# A nanobody against the acidic face of a universal stress protein

An aspartate sits in a loop just beyond a helix of the target, a universal stress protein, with much of the starting nanobody's CDR2 gathered around it. The site extends over the helix end and onto neighbouring strands, where acidic side chains alternate with valines.

Target sequence: MYTILAPLDNDVDRATNQREFISELPSDPADVRIVLTHILEAAEREAPESMQRPDRVQTVKDVKADLEAEGYDVDVVEASTPPAEGILDLTNEVDSDLVVMGGRKRSPAGKALFGSVTQSVILDSEVPVVVAGDESRE

Starting nanobody (VHH): QVQLQESGGGLVEAGGSLRLSCLGSGLFSSLYSVGWFRQAPGKEREFVASISRRGRNTNYADSVKGRFTISRDNAKNTVYLQMSSLKPEDTAVYYCAGLGRGSERVWGQGTQVTVSS

Modelled complex:
Amino acid sequence: MYTILAPLDNDVDRATNQREFISELPSDPADVRIVLTHILEAAEREAPESMQRPDRVQTVKDVKADLEAEGYDVDVVEASTPPAEGILDLTNEVDSDLVVMGGRKRSPAGKALFGSVTQSVILDSEVPVVVAGDESRE
Amino acid sequence: QVQLQESGGGLVEAGGSLRLSCLGSGLFSSLYSVGWFRQAPGKEREFVASISRRGRNTNYADSVKGRFTISRDNAKNTVYLQMSSLKPEDTAVYYCAGLGRGSERVWGQGTQVTVSS
């Protein structure tokens, strides 16, 4: 079973980009397990633990439902803090084959922007990392 | 529906070795990872080591790196913790634990390890 870890934040466009990348894979959904987790933002880290659970996050719920409707085996698993270390630890713990991060639209200067979490995951991951982006046309 | 049962604990002299076993039943193969935690009297339970389902990934607490080795035998549904160069500070109840779907943790009942000086 090929396992993909897709960490989601609260940005709907980034989460949609991640889901679309997974949906476009040429594999049979039955051969793939999707593990979703949530990237906690600073404000969320101060909230009660019950509000930090990834299964309560709207982007996570929506992506899970969409992928399950397409036939994927989808699970939601909590990552530890801080976010970059948590994603890397979870990658190892769930035996992930691929990590799919969400990308940003390009800045007005035309450069792709990665948040600090994505940069750390790219630099430190022992498995391939995809940054699923939807670039603005100019 | 997964049950974990530890064995192999006991009394051992400092510097000695001990091998713990964690036998899984039920849907043991459904766990993402299996590992060991320990709890000394009056202290919080702490992580010791873990191994992923396929055995590709292992992780160790700094306090046991180089002294403990985790391994698994999937044909026997068993995870092992080989402990060497044991210290009195390693005295604790050792728990086998697994990470399952939805972040559910599955715990064994624990086995006592006592390291005498």
């Amino acid at each position: 079973m090929y396992t993909i870890l897709a960490p989601l934040d609260n940005d709907v466009d980034r989460a949609t980009n991640q889901r679309e990348f997974i949906s476009e894979l040429p594999s049979d959904p039955a051969d793939v397990r999707i593990v979703l987790t949530h990237i906690l933002e600073a404000a969320e880290r101060e909230a009660p633990e019950s509000m930090q659970r990834p299964d309560r996050v709207q982007t996570v719920k929506d992506v899970k439902a969409d992928l399950e409707a397409e036939g994927y085996d989808v699970d939601v698993v909590e990552a530890s803090t801080p976010p970059a270390e948590g994603i890397l630890d979870l990658t190892n713990e769930v035996d992930s084959d691929l990590v799919v991060m969400g990308g940003r639209k390009r800045s007005p200067a035309g450069k792709a922007l990665f948040g600090s979490v994505t940069q750390s995951v790219i630099l430190d991951s022992e498995v391939p990392v995809v940054v699923a982006g939807d670039e603005s046309r100019e | 529906q997964v049950q974990l049962q530890e064995s192999g604990g006991g009394l051992v002299e400092a510097g000695g070795s001990l091998r713990l076993s964690c036998l899984g039943s039920g849907l043991f193969s459904s766990l993402y990872s299996v590992g060991w935690f320990r709890q000394a009297p009056g202290k919080e339970r702490e992580f010791v080591a873990s191994i992923s389902r396929r055995g590709r990934n292992t992780n160790y607490a700094d306090s046991v790196k180089g002294r403990f080795t985790i391994s698994r035998d999937n044909a026997k549904n068993t995870v092992y913790l080989q402990m060497s160069s044991l210290k009195p500070e390693d005295t604790a109840v050792y728990y086998c634990a697994g990470l399952g779907r939805g972040s559910e943790r599955v715990w064994g009942q624990g086995t006592q390890v006592t390291v005498s000086s």

All structures here are predicted, and every change in binding is a computational estimate rather than a measurement. Residues are numbered sequentially along each chain, without an antibody numbering scheme.

At the outset, binder S52, R54, R56 and N57 surround that aspartate, target D95. In CDR1, Y32 lies against target R33, V35, V77 and V94 and hydrogen-bonds to D75, while S33 hydrogen-bonds to target E93. CDR3 reaches both E93 and the target stretch from D73 to E78. Mutations are always in the binder, and each design is built from and compared with the best so far, the incumbent.

## The D95 loop and its flanks

Design 1 carries S52Y and R54H, under which predicted binding is far worse. The model cannot place this variant reliably. In the incumbent, S52 rests against target D95, and R54 forms salt bridges with D95 and D97. Crowding by tyrosine or the loss of charge could be responsible.

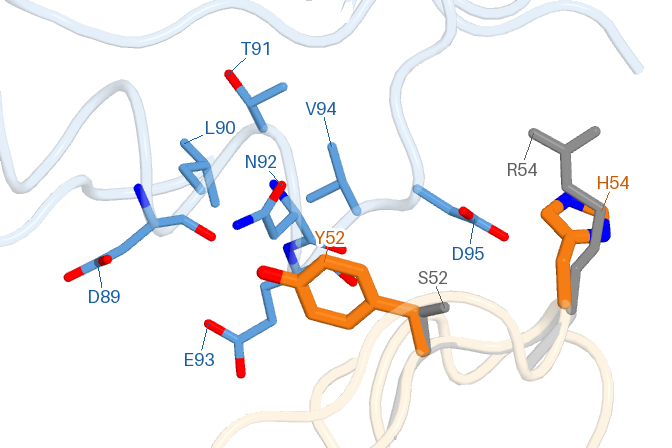
S52Y and R54H overlaid on the earlier pose near target N92 to D95, with old side chains gray, new ones orange and target residues blue. Only one of the repeated predictions is pictured each time, with dashes for its possible hydrogen bonds; the discussion ignores those that don't recur across predictions.

Design 2 pairs Y32M with R53S, and the computed direction is steeply downward. No dependable pose emerges. R53 only grazes target D95, whereas Y32 covers the target's valines and bonds to D75. Methionine lacks both ring and hydroxyl, making it the likelier cause, though the mutations are not separated.

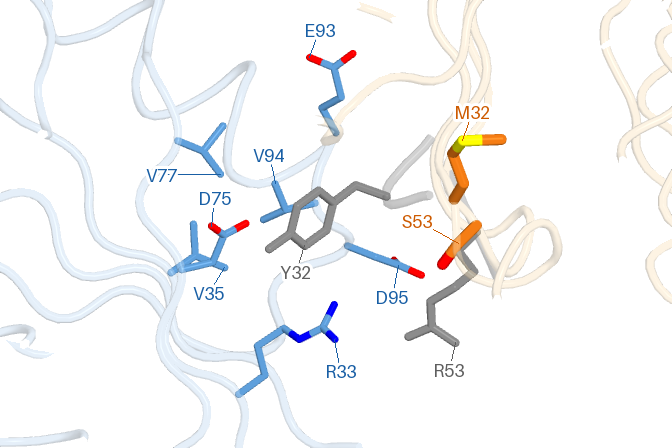
Y32M and R53S overlaid on the earlier pose, with target R33, V35, D75, V77 and D95.

Design 3 tries S52H alone, and binding drops sharply, per the model. The complex again has no settled arrangement. This single mutation suggests that serine's place beside target D95 is too tight for a ring, which may also account for design 1.

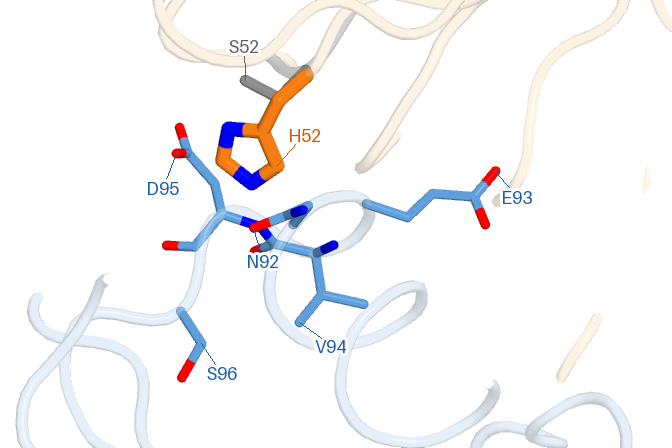
S52H overlaid on the earlier pose beside target N92 to S96.

Under S33H and R101N, in design 4, binding is expected to be much weaker. The variant's placement is uncertain. It gives up the serine that bonds to target E93 and the arginine that pairs with D73, bonds to the V74 backbone and lies along D75. Either loss could matter.

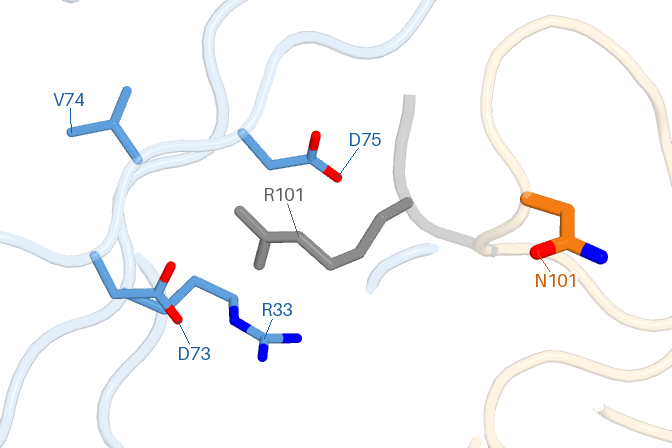
R101N overlaid on the earlier pose, with target R33, D73, V74 and D75.

For design 5, R53Q, the predicted direction is upward. Where arginine merely brushes target D95, Q53 makes a backbone hydrogen bond to it. S52 no longer presses against D95, and binder R101 loses its close approach to the like-charged target R33. Because the new bond uses the backbone, glutamine probably helps indirectly, by letting the loop settle differently. This design becomes the incumbent.

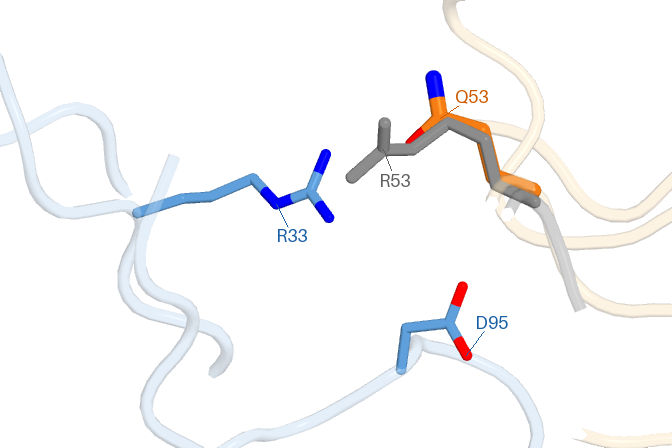
R53Q with target R33 and D95.

## CDR3 and the adjoining end of CDR1

Design 6 tries V34T with E104R, and modelled binding rises. Neither position keeps a steady contact with the target before or after, so contacts do not explain the gain. Trading a negative charge for a positive one may suit this acidic surface, but a contribution from threonine cannot be excluded. Both mutations are carried forward.

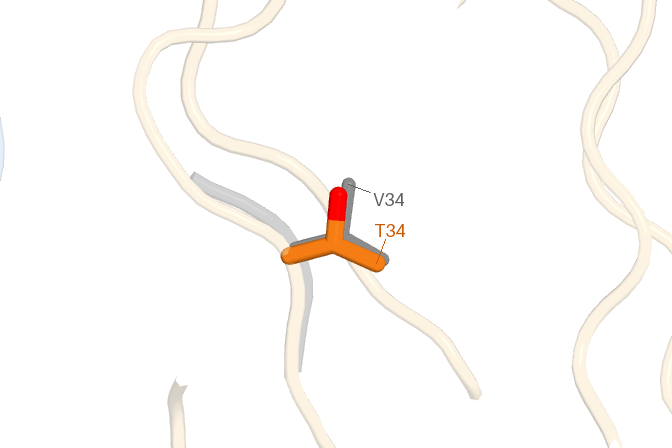
V34T, with no target residue near enough to be drawn.

Under G100A and R105Y, in design 7, predicted binding is essentially unaffected. Position 100 has no steady target contact with either residue. R105, initially paired with target E93, has no stable partner in this incumbent, and tyrosine only skims E93. Little is apparently lost or gained, and the incumbent stays.

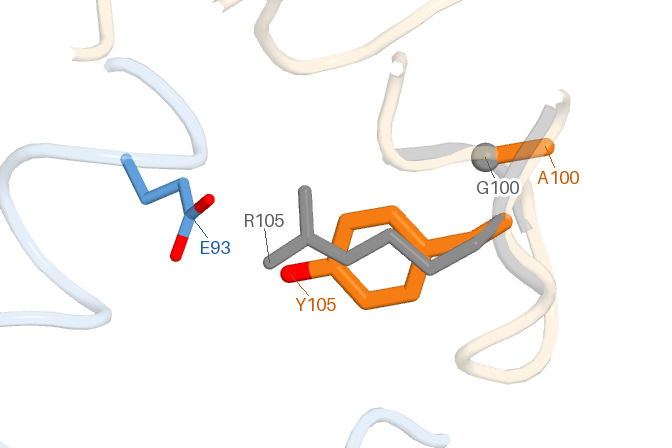
R105Y and G100A with target E93.

Design 8 combines R101Q and S103W, and computed binding moves strongly downward. Q101 still lies along target D75 but loses the salt bridge to D73 and the bond to the V74 backbone. W103 gives up serine's bond to the E78 backbone and settles against target V77, L90, E93 and V94. Elsewhere, binder S30 gains a backbone bond to target R33, while Y32 leaves V77 and N57 loses its bond to D95. The added hydrophobic contact seems not to repay these losses.

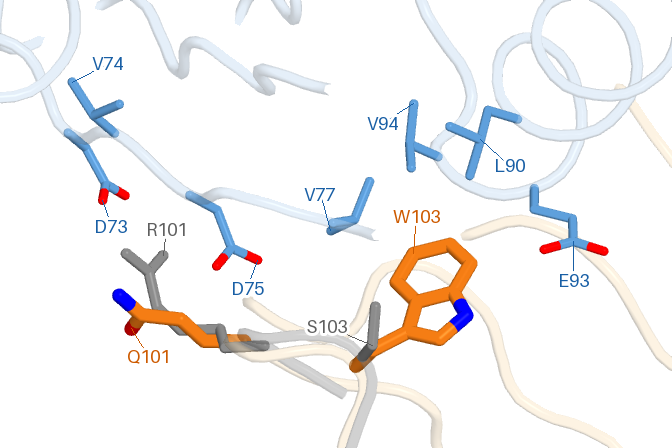
S103W and R101Q with target D73 to D75, V77, L90, E93 and V94.

## The aspartates D95, D75 and D97

Design 9 tries S52R with G55A, and binding falls steeply in the model. No trustworthy pose is found. In the incumbent, S52 now hydrogen-bonds to target D95, and G55 lightly touches it. Arginine offers a complementary charge but may not fit, and alanine could also strain the loop.

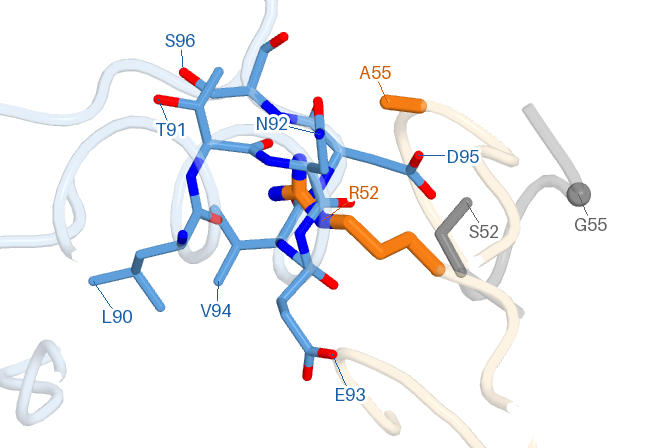
S52R and G55A overlaid on the earlier pose beside target L90 to S96.

Under G102E, in design 10, binding is predicted to be about the same. The backbone hydrogen bond to target D75 survives, and binder R105 regains its salt bridge with E93. A bond made through the backbone plausibly explains why even an acidic side chain is tolerated here. The mutation is not retained.

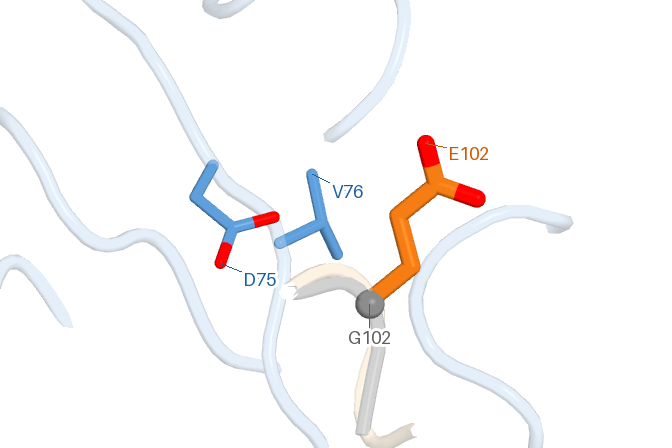
G102E with target D75 and V76.

For design 11, S52K, the modelled direction is sharply downward. The serine that bonds to target D95 is gone, and the variant cannot be positioned with confidence. Tyrosine, histidine, arginine and lysine all fare badly here, histidine and lysine on their own. The common explanation appears to be size, which a favorable charge does not offset.

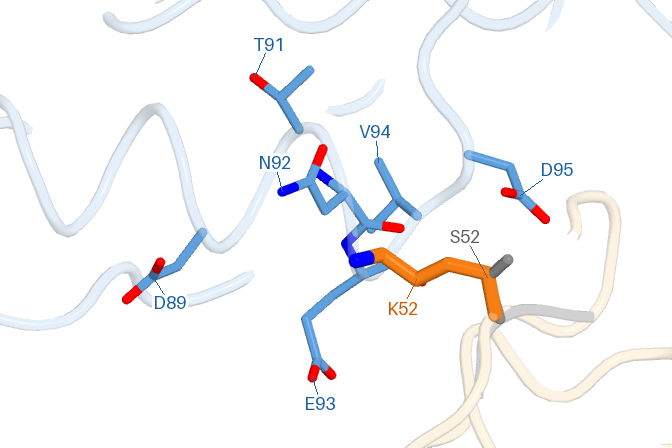
S52K overlaid on the earlier pose, with target D89 and T91 to D95.

Design 12 tries S33A and R56Y, and predicted binding drops far below the incumbent's. The binding geometry is unresolved. Alanine cannot reproduce serine's hydrogen bond to target E93, and tyrosine cannot replace arginine's salt bridges to D95 and D97. The share of each mutation is unknown.

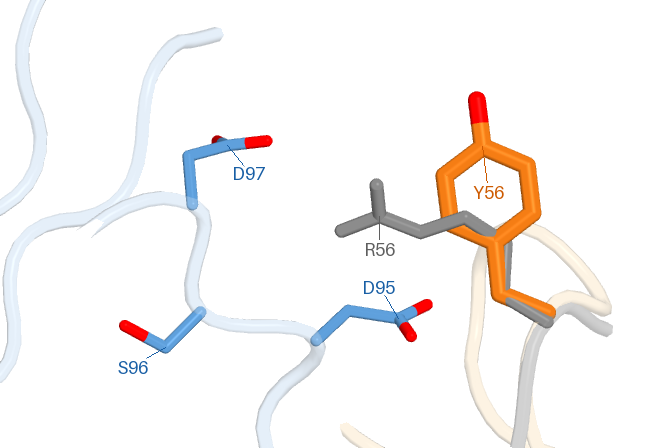
R56Y with target D95, S96 and D97.

Under R54N and L99R, in design 13, computed binding barely changes. N54 keeps its backbone bond and close fit to target D95 and hydrogen-bonds to it in place of arginine's salt bridges to D95 and D97. Binder R56 also loses its salt bridge and hydrogen bond to D95. Meanwhile, R99 keeps leucine's contact with target E93, adds a salt bridge to it and bonds to the E78 backbone. Gains and losses may cancel, and the incumbent stands.

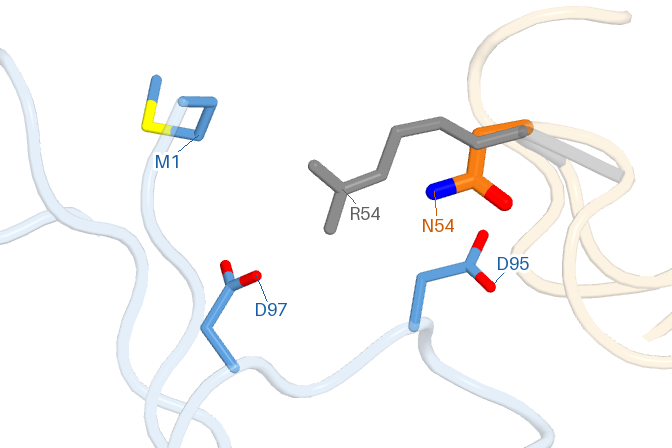
R54N with target M1, D95 and D97.

Design 14 joins R54K with G100A, and the predicted direction is upward. K54 keeps the backbone bond and close contact with target D95 but lacks arginine's salt bridges. A100 has no steady target contact, although binder R105 again pairs with E93. That pairing also appears in design 10 without benefit, so the contacts do not fully explain the gain. Neither mutation is tested alone, and both enter the incumbent.

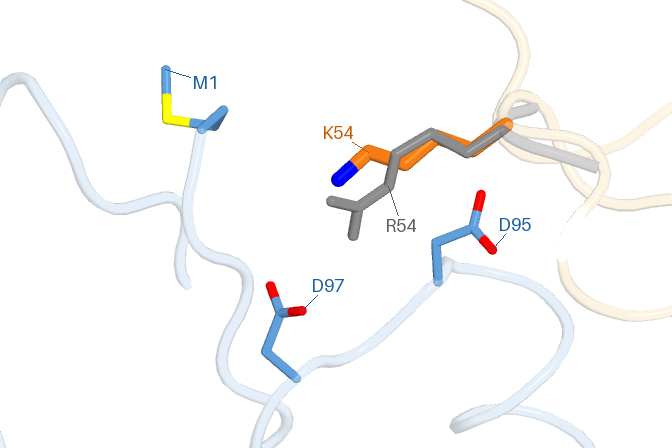
R54K with target M1, D95 and D97.

## The valine patch, E93 and their surroundings

Design 15 tries the reversion Q53R with S103A, and binding drops heavily, per the model. R53 loses the backbone bond to target D95 and only grazes M1, T3 and D95. A103 loses serine's contacts with E78 and just reaches V77. Binder Y32 also parts from target V77, and S33 from E93. New contacts from S52 to target D95, and from K54 to M1 and D97, apparently do not compensate. The result agrees with design 5, though alanine may share the cost.

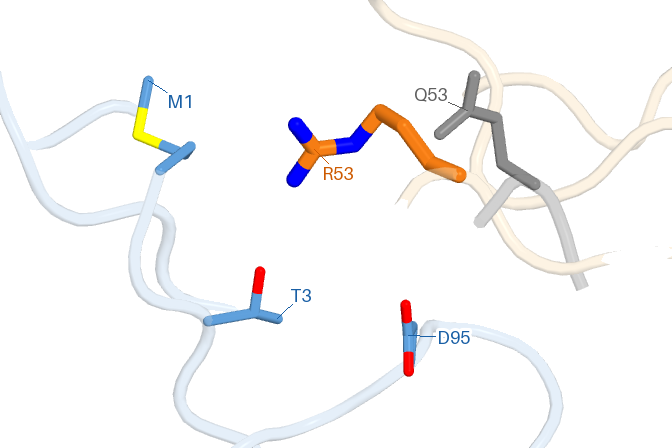
Q53R with target M1, T3 and D95.

Under Y32F and L99F, in design 16, expected binding is far worse. The model offers no reliable complex. Phenylalanine keeps the ring at position 32 but lacks the hydroxyl that bonds to target D75, while position 99 gains bulk beside E93. Since arginine appears tolerated at 99, any problem there would more likely involve shape or polarity than length.

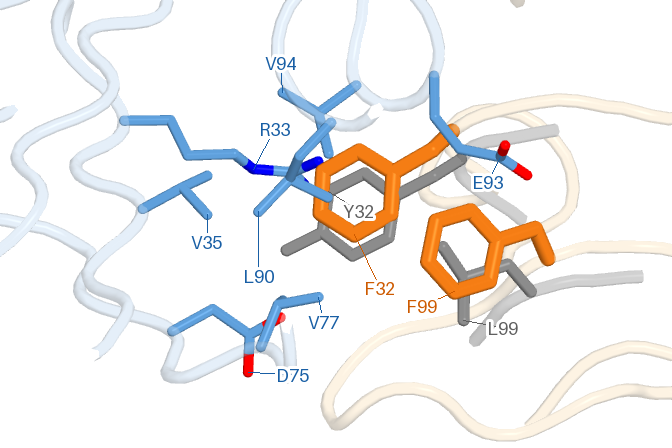
Y32F and L99F with target R33, V35, D75, V77, L90, E93 and V94.

For design 17, Y32R with S33E, the computed direction is steeply downward. The pose is again indeterminate. In the incumbent's arrangement, arginine would put a positive charge among the valines near target R33, and glutamate would face the like-charged E93. Both are plausible penalties.

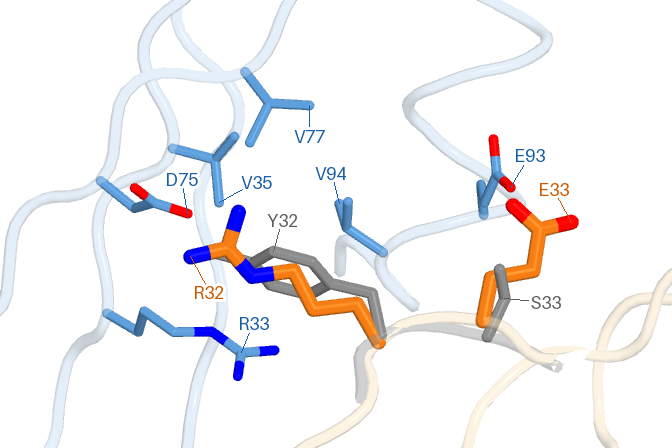
Y32R and S33E overlaid on the earlier pose, with target R33, V35, D75, V77, E93 and V94.

## The whole interface

The best design overall is design 14, carrying V34T, R53Q, R54K, G100A and E104R. Its interface is modelled with confidence, and its predicted binding is far better than that of the starting nanobody.

Final sequence: QVQLQESGGGLVEAGGSLRLSCLGSGLFSSLYSTGWFRQAPGKEREFVASISQKGRNTNYADSVKGRFTISRDNAKNTVYLQMSSLKPEDTAVYYCAGLARGSRRVWGQGTQVTVSS

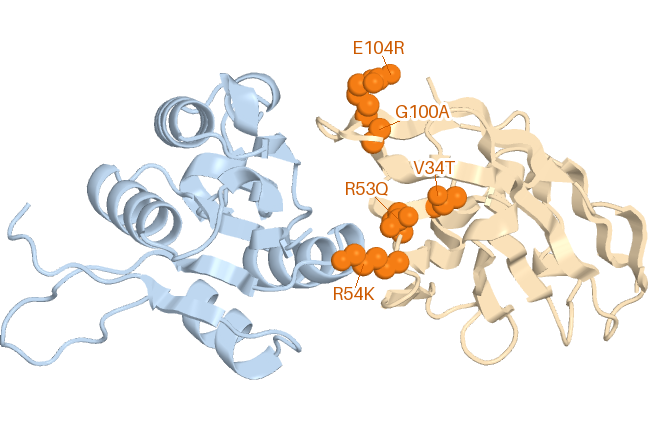
The final complex, with the target pale blue, the binder pale orange and side chains that differ from the start as orange spheres.

The predictions favor a close polar fit around target D95: a small serine at binder position 52, glutamine rather than arginine at 53, and backbone bonds from 53 and 54, supported by R56 and N57. Salt bridges from position 54 appear dispensable.

On the rest of the site, they favor tyrosine at binder 32 to cover the valines and bond to target D75, serine at 33 for E93, arginine at 101 for D73, and serine at 103 for the E78 backbone. These preferences, like that for R56, come from paired mutations and are less certain. Binder positions 102 and 105 seem more permissive, and the accompanying pairs V34T with E104R and R54K with G100A are worth keeping together.

The predictions argue most clearly against large side chains at position 52, even positively charged ones, and more tentatively against giving up the hydrogen bonds and salt bridges at 32, 33, 56, 101 and 103.